The target is a pyridoxamine 5'-phosphate oxidase family protein from a Clostridiales bacterium, or possibly one domain of it. Its binding site spans strands, loops and short stretches of helix, mixing hydrophobic side chains with lysines and exposed backbone.

Target sequence: MYKYEFFNCLDSLIADAKTAILATVDDDGRPKMRWMTPTTLKDRQGFIYSVAAKNSKKIDELSKNPKVEWMIQSRALDRIINIKGHINIIDNPSMKTEILQSIGKRLNVFWKINLENTEFVVLETVLEEAVYFEPMKGRTERIGFGEGDK

The starting binder is a 92-residue minibinder: QSRRELLAELIAILIRALSSSGDDRAWDFLLTFMARYLPDEDDDSVSDDALSIFSRRFSRSDLEKALRSSNNVDEEEVERALALYDAVIFGN

Computed backbone of the complex, before any changes:
Amino acid sequence: MYKYEFFNCLDSLIADAKTAILATVDDDGRPKMRWMTPTTLKDRQGFIYSVAAKNSKKIDELSKNPKVEWMIQSRALDRIINIKGHINIIDNPSMKTEILQSIGKRLNVFWKINLENTEFVVLETVLEEAVYFEPMKGRTERIGFGEGDK
Amino acid sequence: QSRRELLAELIAILIRALSSSGDDRAWDFLLTFMARYLPDEDDDSVSDDALSIFSRRFSRSDLEKALRSSNNVDEEEVERALALYDAVIFGN
Repeated sequence: MYKYEFFNCLDSLIADAKTAILATVDDDGRPKMRWMTPTTLKDRQGFIYSVAAKNSKKIDELSKNPKVEWMIQSRALDRIINIKGHINIIDNPSMKTEILQSIGKRLNVFWKINLENTEFVVLETVLEEAVYFEPMKGRTERIGFGEGDK
Repeated sequence: QSRRELLAELIAILIRALSSSGDDRAWDFLLTFMARYLPDEDDDSVSDDALSIFSRRFSRSDLEKALRSSNNVDEEEVERALALYDAVIFGN
């Protein structure tokens, strides 16, 4: 699978499912998972963006251990992407505006949120490797995002 | 204003109100609920299942308590949110 095919699949899955599962590592080294609302930006390939409330427990845990895994799946469960990466926590107003607009456009509601009165951060996931999986066909493809093409 | 639009406005107020609360499960729920149950289309309705899920998660009294404890919404917004809740959930 070429990288451009992977990114097209990722965008398609996000548009179809709109939600995904993010796994983080807590203070005891245990995985914790929750539903998230991911998005991508067309001019920033190799990243997944999401938002979290600034005071959430996951923000404290990510500051100590940024290693994460995503599971993103189609609503029909016929296409799945698992992504290993790490999260940068971004509290930049320009980025917060851009990400909320991207999510809000998809959800048709976030344009009403007053950014100055909403305490949230952007989670930038840097993709390190992924597995694309079609469970009904037994198709599995691995993709690396290192400095050289893998 | 459609029931979908009223619910979307209510949720937008709640996301602001809960963003500093430390209740990240409620905040994450609202994002997930919008993604799963508010359609992208020009459908003016909200399904009975969506209304049931929302009202089971947020009773009127729990929602009022969360709004009034927030530093991110004023009294006018609290009153607006409660009016939206009554319109969407009870048809008032």

It meets the site mainly through its first two helices. Every structure here, and every gain, loss or tie, is computed rather than measured. Replacements are always in the binder, and each mutant is compared with the parent, the best design up to that point.

Do p.Ile15Met, p.Ala35Trp and p.Asp40Leu undermine what the parent does well? Yes, predicted binding falls sharply. In the parent, Ile15 rests against target Ile113, Ala35 against target Lys18, and loop residue Asp40 grazes the target. The mutant cannot be placed reliably. Tryptophan may be too bulky for alanine's place, but its effect is not isolated.

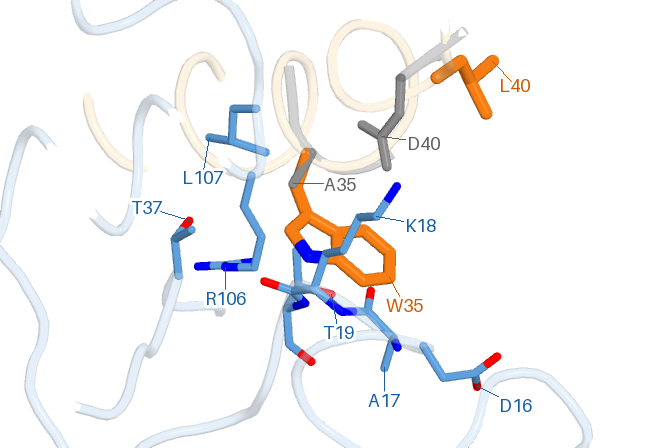
p.Ala35Trp and p.Asp40Leu on the parent's pose near target Lys18 and Arg106, with old side chains gray, new ones orange and target residues blue. These views use one predicted model apiece and draw its polar contacts as dashes; a bond that most other predictions lack is treated as absent in the text.

If I introduce p.Asp24Thr, does binding go down? Yes, it is predicted to drop steeply. Asp24, in helix 2, lies against target Ser56 and hydrogen-bonds to the backbone of Lys57. The mutant has no dependable pose, suggesting that short, neutral threonine cannot stand in for a carboxylate beside this lysine-rich stretch.

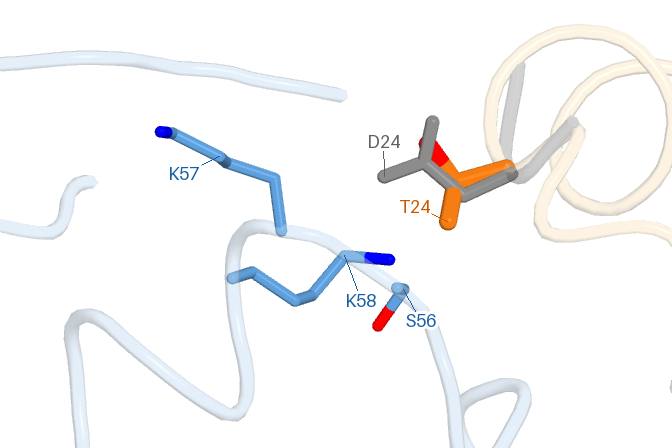
p.Asp24Thr on the parent's pose, beside target Ser56, Lys57 and Lys58.

How do p.Asp24Met, p.Leu31Val and p.Arg36Val affect affinity? Predicted affinity decreases greatly. In the parent, Leu31 meets target Phe110 and Arg36 skims target Thr19; the mutant's position is uncertain. Losing the acid at 24 again is a plausible cause, though the other replacements may contribute.

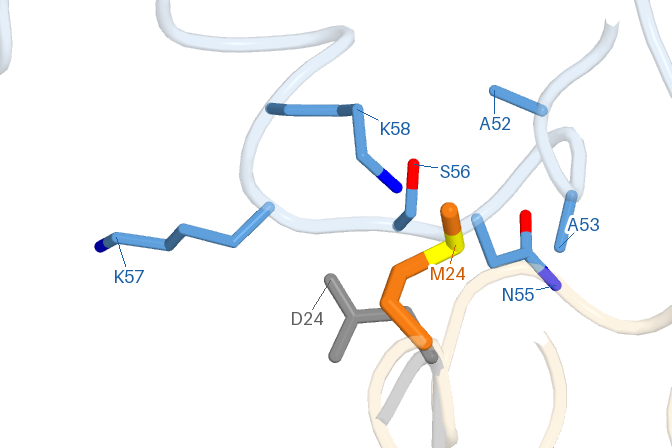
p.Asp24Met on the parent's pose, near target Ser56, Lys57 and Lys58.

Do p.Glu9Asn, p.Ala35Glu and p.Arg36Glu undermine the parent? Yes, severely, according to the prediction. Glu9 originally brushes target Lys112, while Ala35 and Arg36 face target Lys18 and Thr19. Acids near a lysine might seem attractive, yet no credible pose emerges, and the old contacts do not explain why.

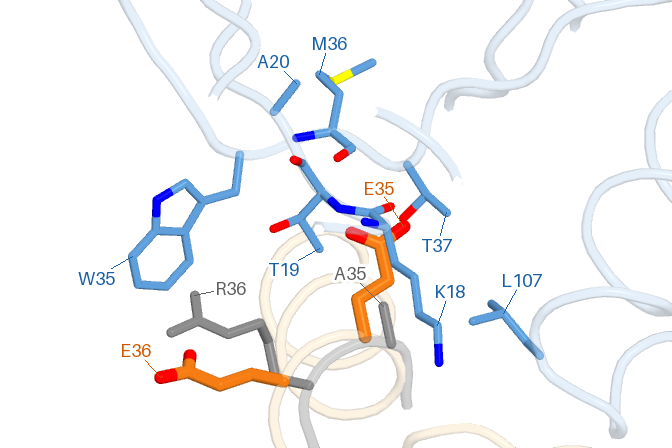
p.Ala35Glu and p.Arg36Glu on the parent's pose, near target Lys18 and Thr19.

If I introduce p.Asp24Glu and p.Trp27Phe, does binding go down? No, predicted binding goes up. Glu24 keeps the hydrogen bond to the target's Lys57 backbone and adds a salt bridge to Lys58, probably through its longer reach. Phe27 retains tryptophan's contacts with target Ala52, Ala53 and Phe120 but gives up Val51, which binder Leu31 now touches. Either replacement could drive the gain, and both enter the new parent.

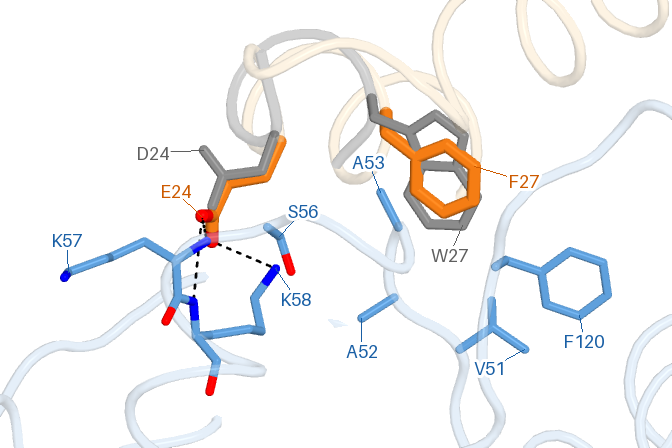
p.Trp27Phe and p.Asp24Glu with target Val51, Ala53, Lys57, Lys58 and Phe120.

What do p.Glu9Trp and p.Arg36His do to affinity? Computed affinity decreases markedly. In this parent, Glu9 of helix 1 forms a salt bridge with target Lys112, while Arg36 only grazes target Ala17 and Thr19. Tryptophan cannot keep that charge pair, which may matter, but the mutant yields no trustworthy pose to inspect.

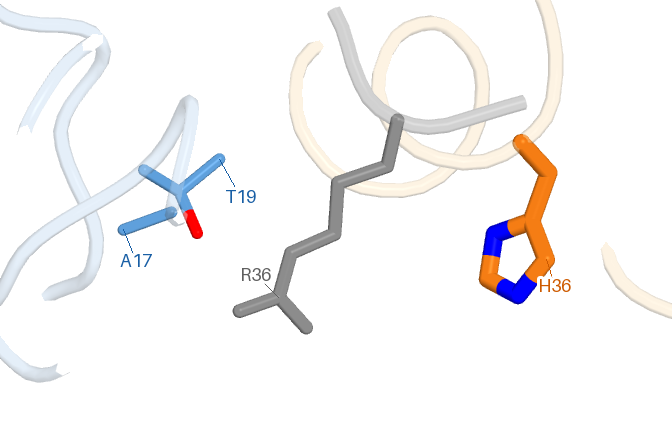
p.Arg36His on the parent's pose, near target Ala17 and Thr19.

Does p.Ser19Val undermine the parent's hold? No, it is predicted to keep pace. Ser19, at the end of helix 1, hydrogen-bonds to the backbone of target Glu119. Valine loses that bond and nestles against target Ala53, Leu115 and Glu119. The binder repositions, its Ser20 bonding to Glu119 and its Asp40 pairing with target Lys18, while Leu31 leaves Val51. These changes seem to cancel, and the parent stays.

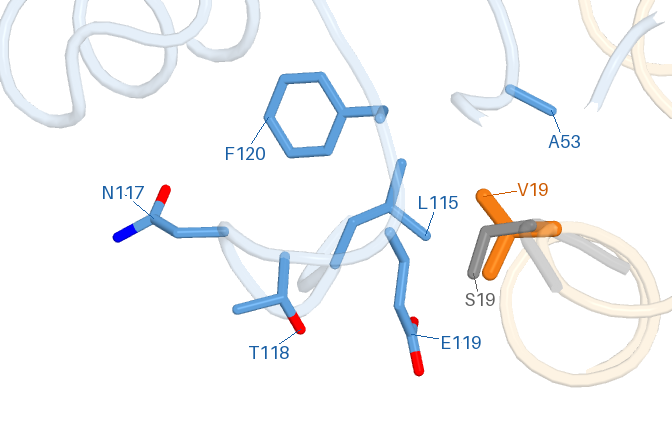
p.Ser19Val with target Ala53, Leu115 and Glu119.

If I introduce p.Ser19Ala and p.Asn72Lys, does binding go down? No, it holds steady in the model. Ala19 loses serine's hydrogen bond, and Lys72 loses the bond that loop residue Asn72 makes to the target's Asn117 backbone. Both now touch the target only lightly, so neither bond appears essential. The parent is kept.

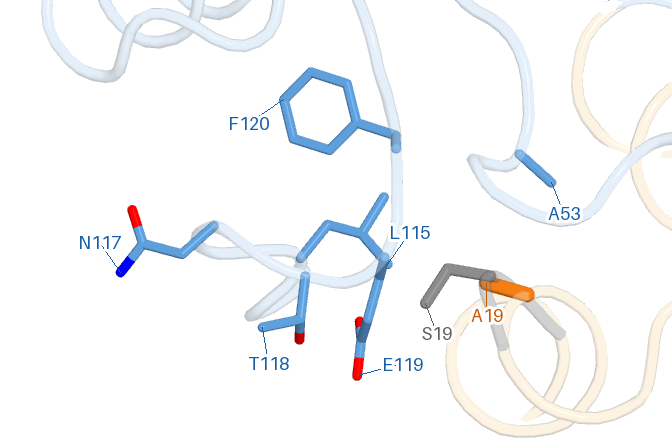
p.Ser19Ala with target Ala53, Leu115 and Glu119.

How does affinity respond to p.Arg16Lys, p.Ser19Ala and p.Glu24Asp? It is predicted to decrease. Lys16 loses arginine's contact with target Asn117. Asp24 still pairs with target Lys58 but misses the Lys57 backbone, and binder Leu31 slips off Val51. Since Ala19 is tolerated in the previous mutant, positions 16 and 24 are the likelier causes.

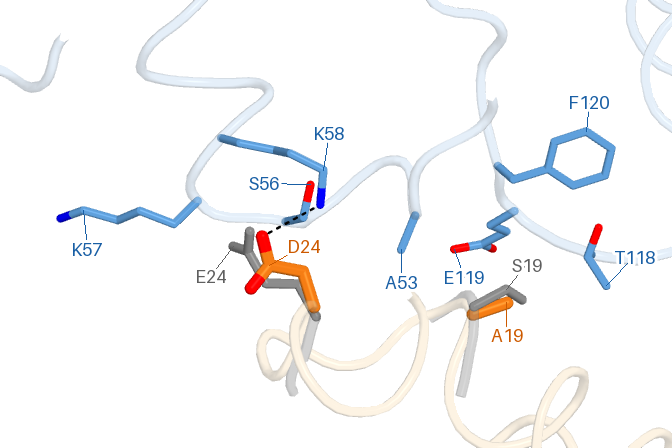
p.Ser19Ala and p.Glu24Asp with target Lys57, Lys58 and Glu119.

Does p.Leu31Ala undermine the interface? Yes, modelled binding weakens. Leu31, midway along helix 2, covers target Val51 and makes a backbone hydrogen bond to Thr37. Alanine only skims Thr37. Binder Thr32 gains contact with target Met36, but this apparently cannot repay the lost hydrophobic packing.

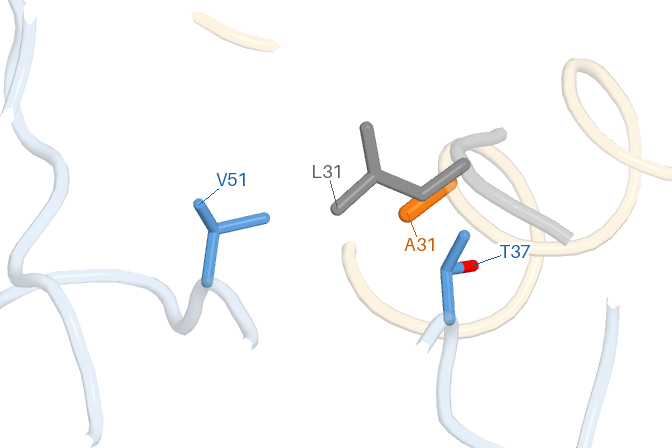
p.Leu31Ala with target Thr37 and Val51.

If I introduce p.Ser19Arg and p.Ser21Tyr, does binding go down? Yes, the predicted drop is large. Ser19 sits against target Thr118 and Glu119, whereas loop residue Ser21 has no lasting contact. The mutant finds no convincing placement. Arginine may crowd a spot that accepts serine, alanine and valine, although tyrosine could also be responsible.

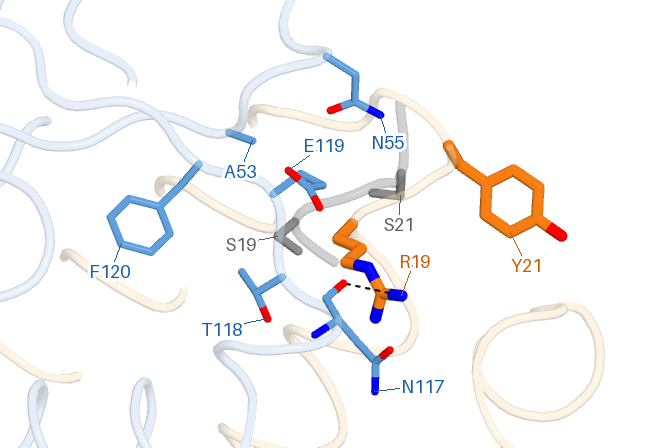
p.Ser19Arg and p.Ser21Tyr on the parent's pose, near target Asn55 and Glu119.

What is the effect of p.Thr32Asn on affinity? Predicted affinity increases. Thr32, in helix 2, leans on target Thr19 and Trp35. Asparagine keeps Thr19, lets go of Trp35, and hydrogen-bonds to target Thr37 through both backbone and side chain. Its amide seems well matched to this polar patch, and the mutant becomes the parent.

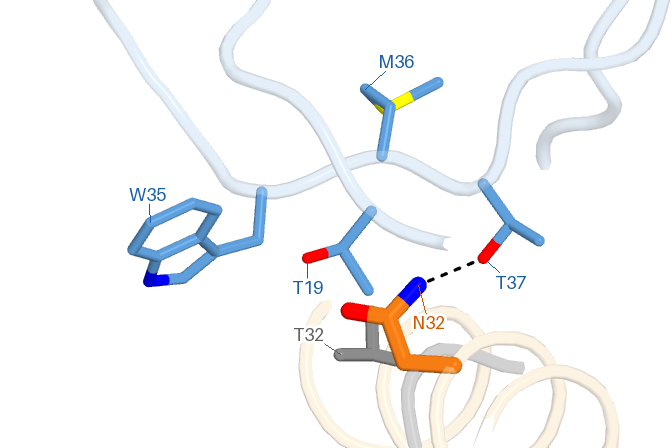
p.Thr32Asn with target Thr19, Trp35 and Thr37.

Do p.Arg4Lys, p.Leu31Val and p.Arg36Gln undermine the parent? No, they are predicted to build on it. Lys4, like arginine, just brushes target Leu107. Val31 keeps target Val51 and adds Thr37 and Ile103. Gln36 turns a glancing contact into a hydrogen bond to the target's Ala17 backbone and lies along Lys18. Binder Ile15 and Ser19 also gain target Phe120, and Ser19 bonds backbone to backbone with Lys54.

Credit cannot be divided, but valine's appearance in an earlier failed mutant evidently does not rule it out. All three replacements carry forward.

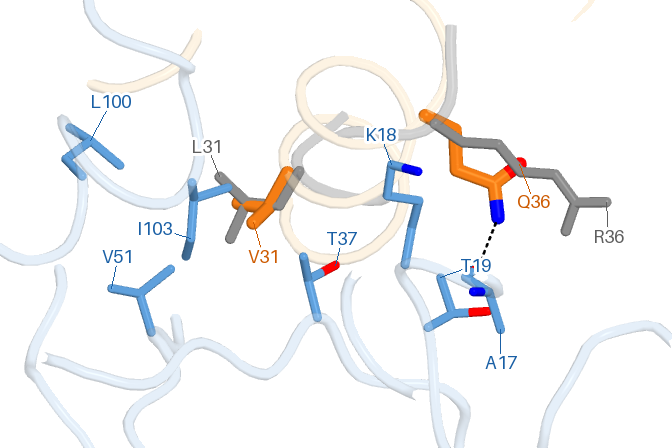
p.Leu31Val and p.Arg36Gln with target Ala17, Lys18, Thr37, Val51 and Ile103.

If I introduce p.Ile15Ala, p.Ser19Gly and p.Met34Gly, does binding go down? Yes, computed binding drops heavily. Ala15 trades target Phe120 for Trp111, Gly19 loses the bonds to target Lys54 and Glu119, and Gly34 abandons target Ile103 and Gly104. Binder Ala8, Arg16 and Leu38 lose contacts too. Smaller side chains bury less surface, and glycines may also loosen the helices.

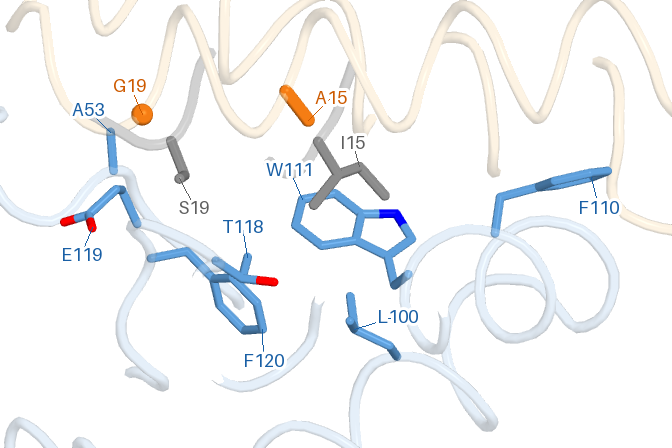
p.Ser19Gly and p.Ile15Ala with target Trp111, Glu119 and Phe120.

How do p.Ala12Gly and p.Ile53Thr affect affinity? A large decrease is predicted. Gly12 loses alanine's contact with target Ile113, while position 53, in helix 3, has no stable target contact before or after. The binder moves, losing contacts with target Phe120, Asn117 and Ala17. Glycine may weaken helix 1, or threonine may disturb the binder's own fold.

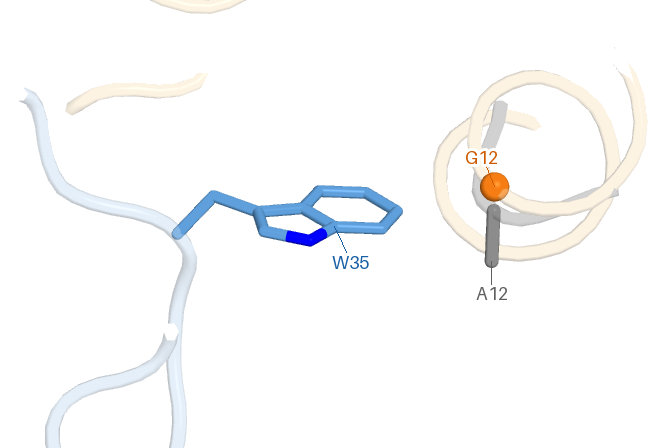
p.Ala12Gly near target Trp35, with the parent laid onto the mutant's pose.

Does p.Val31Ser undermine the parent's fit? Yes, predicted binding suffers badly. Val31 sits among target Thr37, Val51 and Ile103, and with serine no reliable pose remains. Together with the alanine result, this suggests that the position needs hydrophobic bulk.

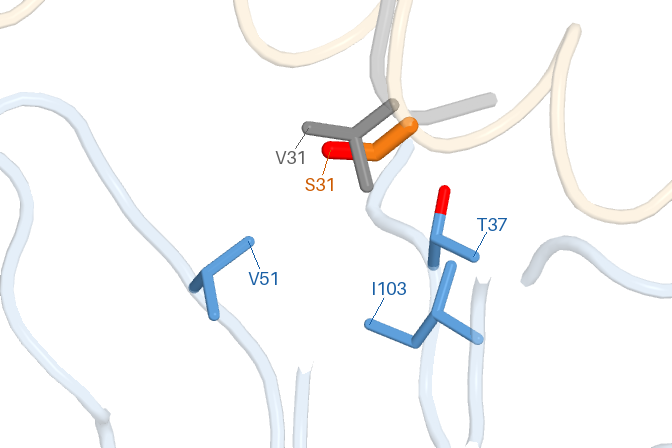
p.Val31Ser on the parent's pose, among target Thr37, Val51 and Ile103.

If I introduce p.Glu5Arg and p.Glu24Lys, does binding go down? Yes, it is expected to fall steeply. Glu5, in helix 1, makes no consistent contact, but Glu24 engages target Lys57 and Lys58. The mutant's pose is unresolved. Repulsion between Lys24 and those lysines is the likelier explanation, though it is not tested alone.

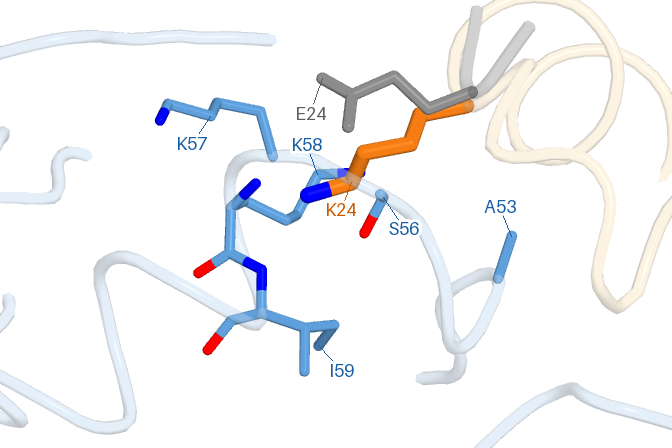
p.Glu24Lys on the parent's pose, near target Lys57 and Lys58.

The best design carries p.Arg4Lys, p.Asp24Glu, p.Trp27Phe, p.Leu31Val, p.Thr32Asn and p.Arg36Gln. It is predicted to bind far better than the starting binder, with a confidently modelled interface.

Final sequence: QSRKELLAELIAILIRALSSSGDERAFDFLVNFMAQYLPDEDDDSVSDDALSIFSRRFSRSDLEKALRSSNNVDEEEVERALALYDAVIFGN

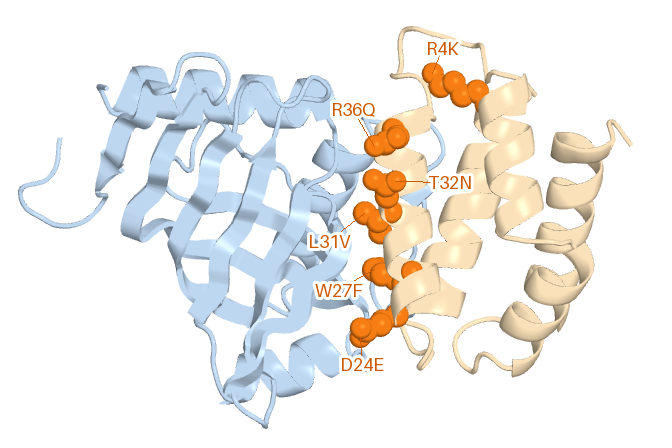
The final complex, with the target pale blue, the binder pale orange and side chains that differ from the start as orange spheres.

For this target, the predictions favor a helix 2 with a hydrophobic center and polar flanks. Binder position 24 wants an acid, apparently best glutamate, facing target Lys57 and Lys58, alongside Asp28. The center uses an aromatic at 27 against target Ala52, Ala53 and Phe120, valine or leucine at 31 against Val51, and methionine at 34 against Ile103. Amides at 32 and 36 supply hydrogen bonds to target Thr37 and the Ala17 backbone.

On helix 1, the favored design keeps Ala12 against target Ile113, Ile15 against Phe120, Arg16 near Asn117 and a small residue at 19. The predictions argue against neutral or positive side chains at 24 and against alanine or serine at 31. Less certainly, because these replacements come in groups, they discourage glycines in the contacting helices and large side chains at 19 or 35.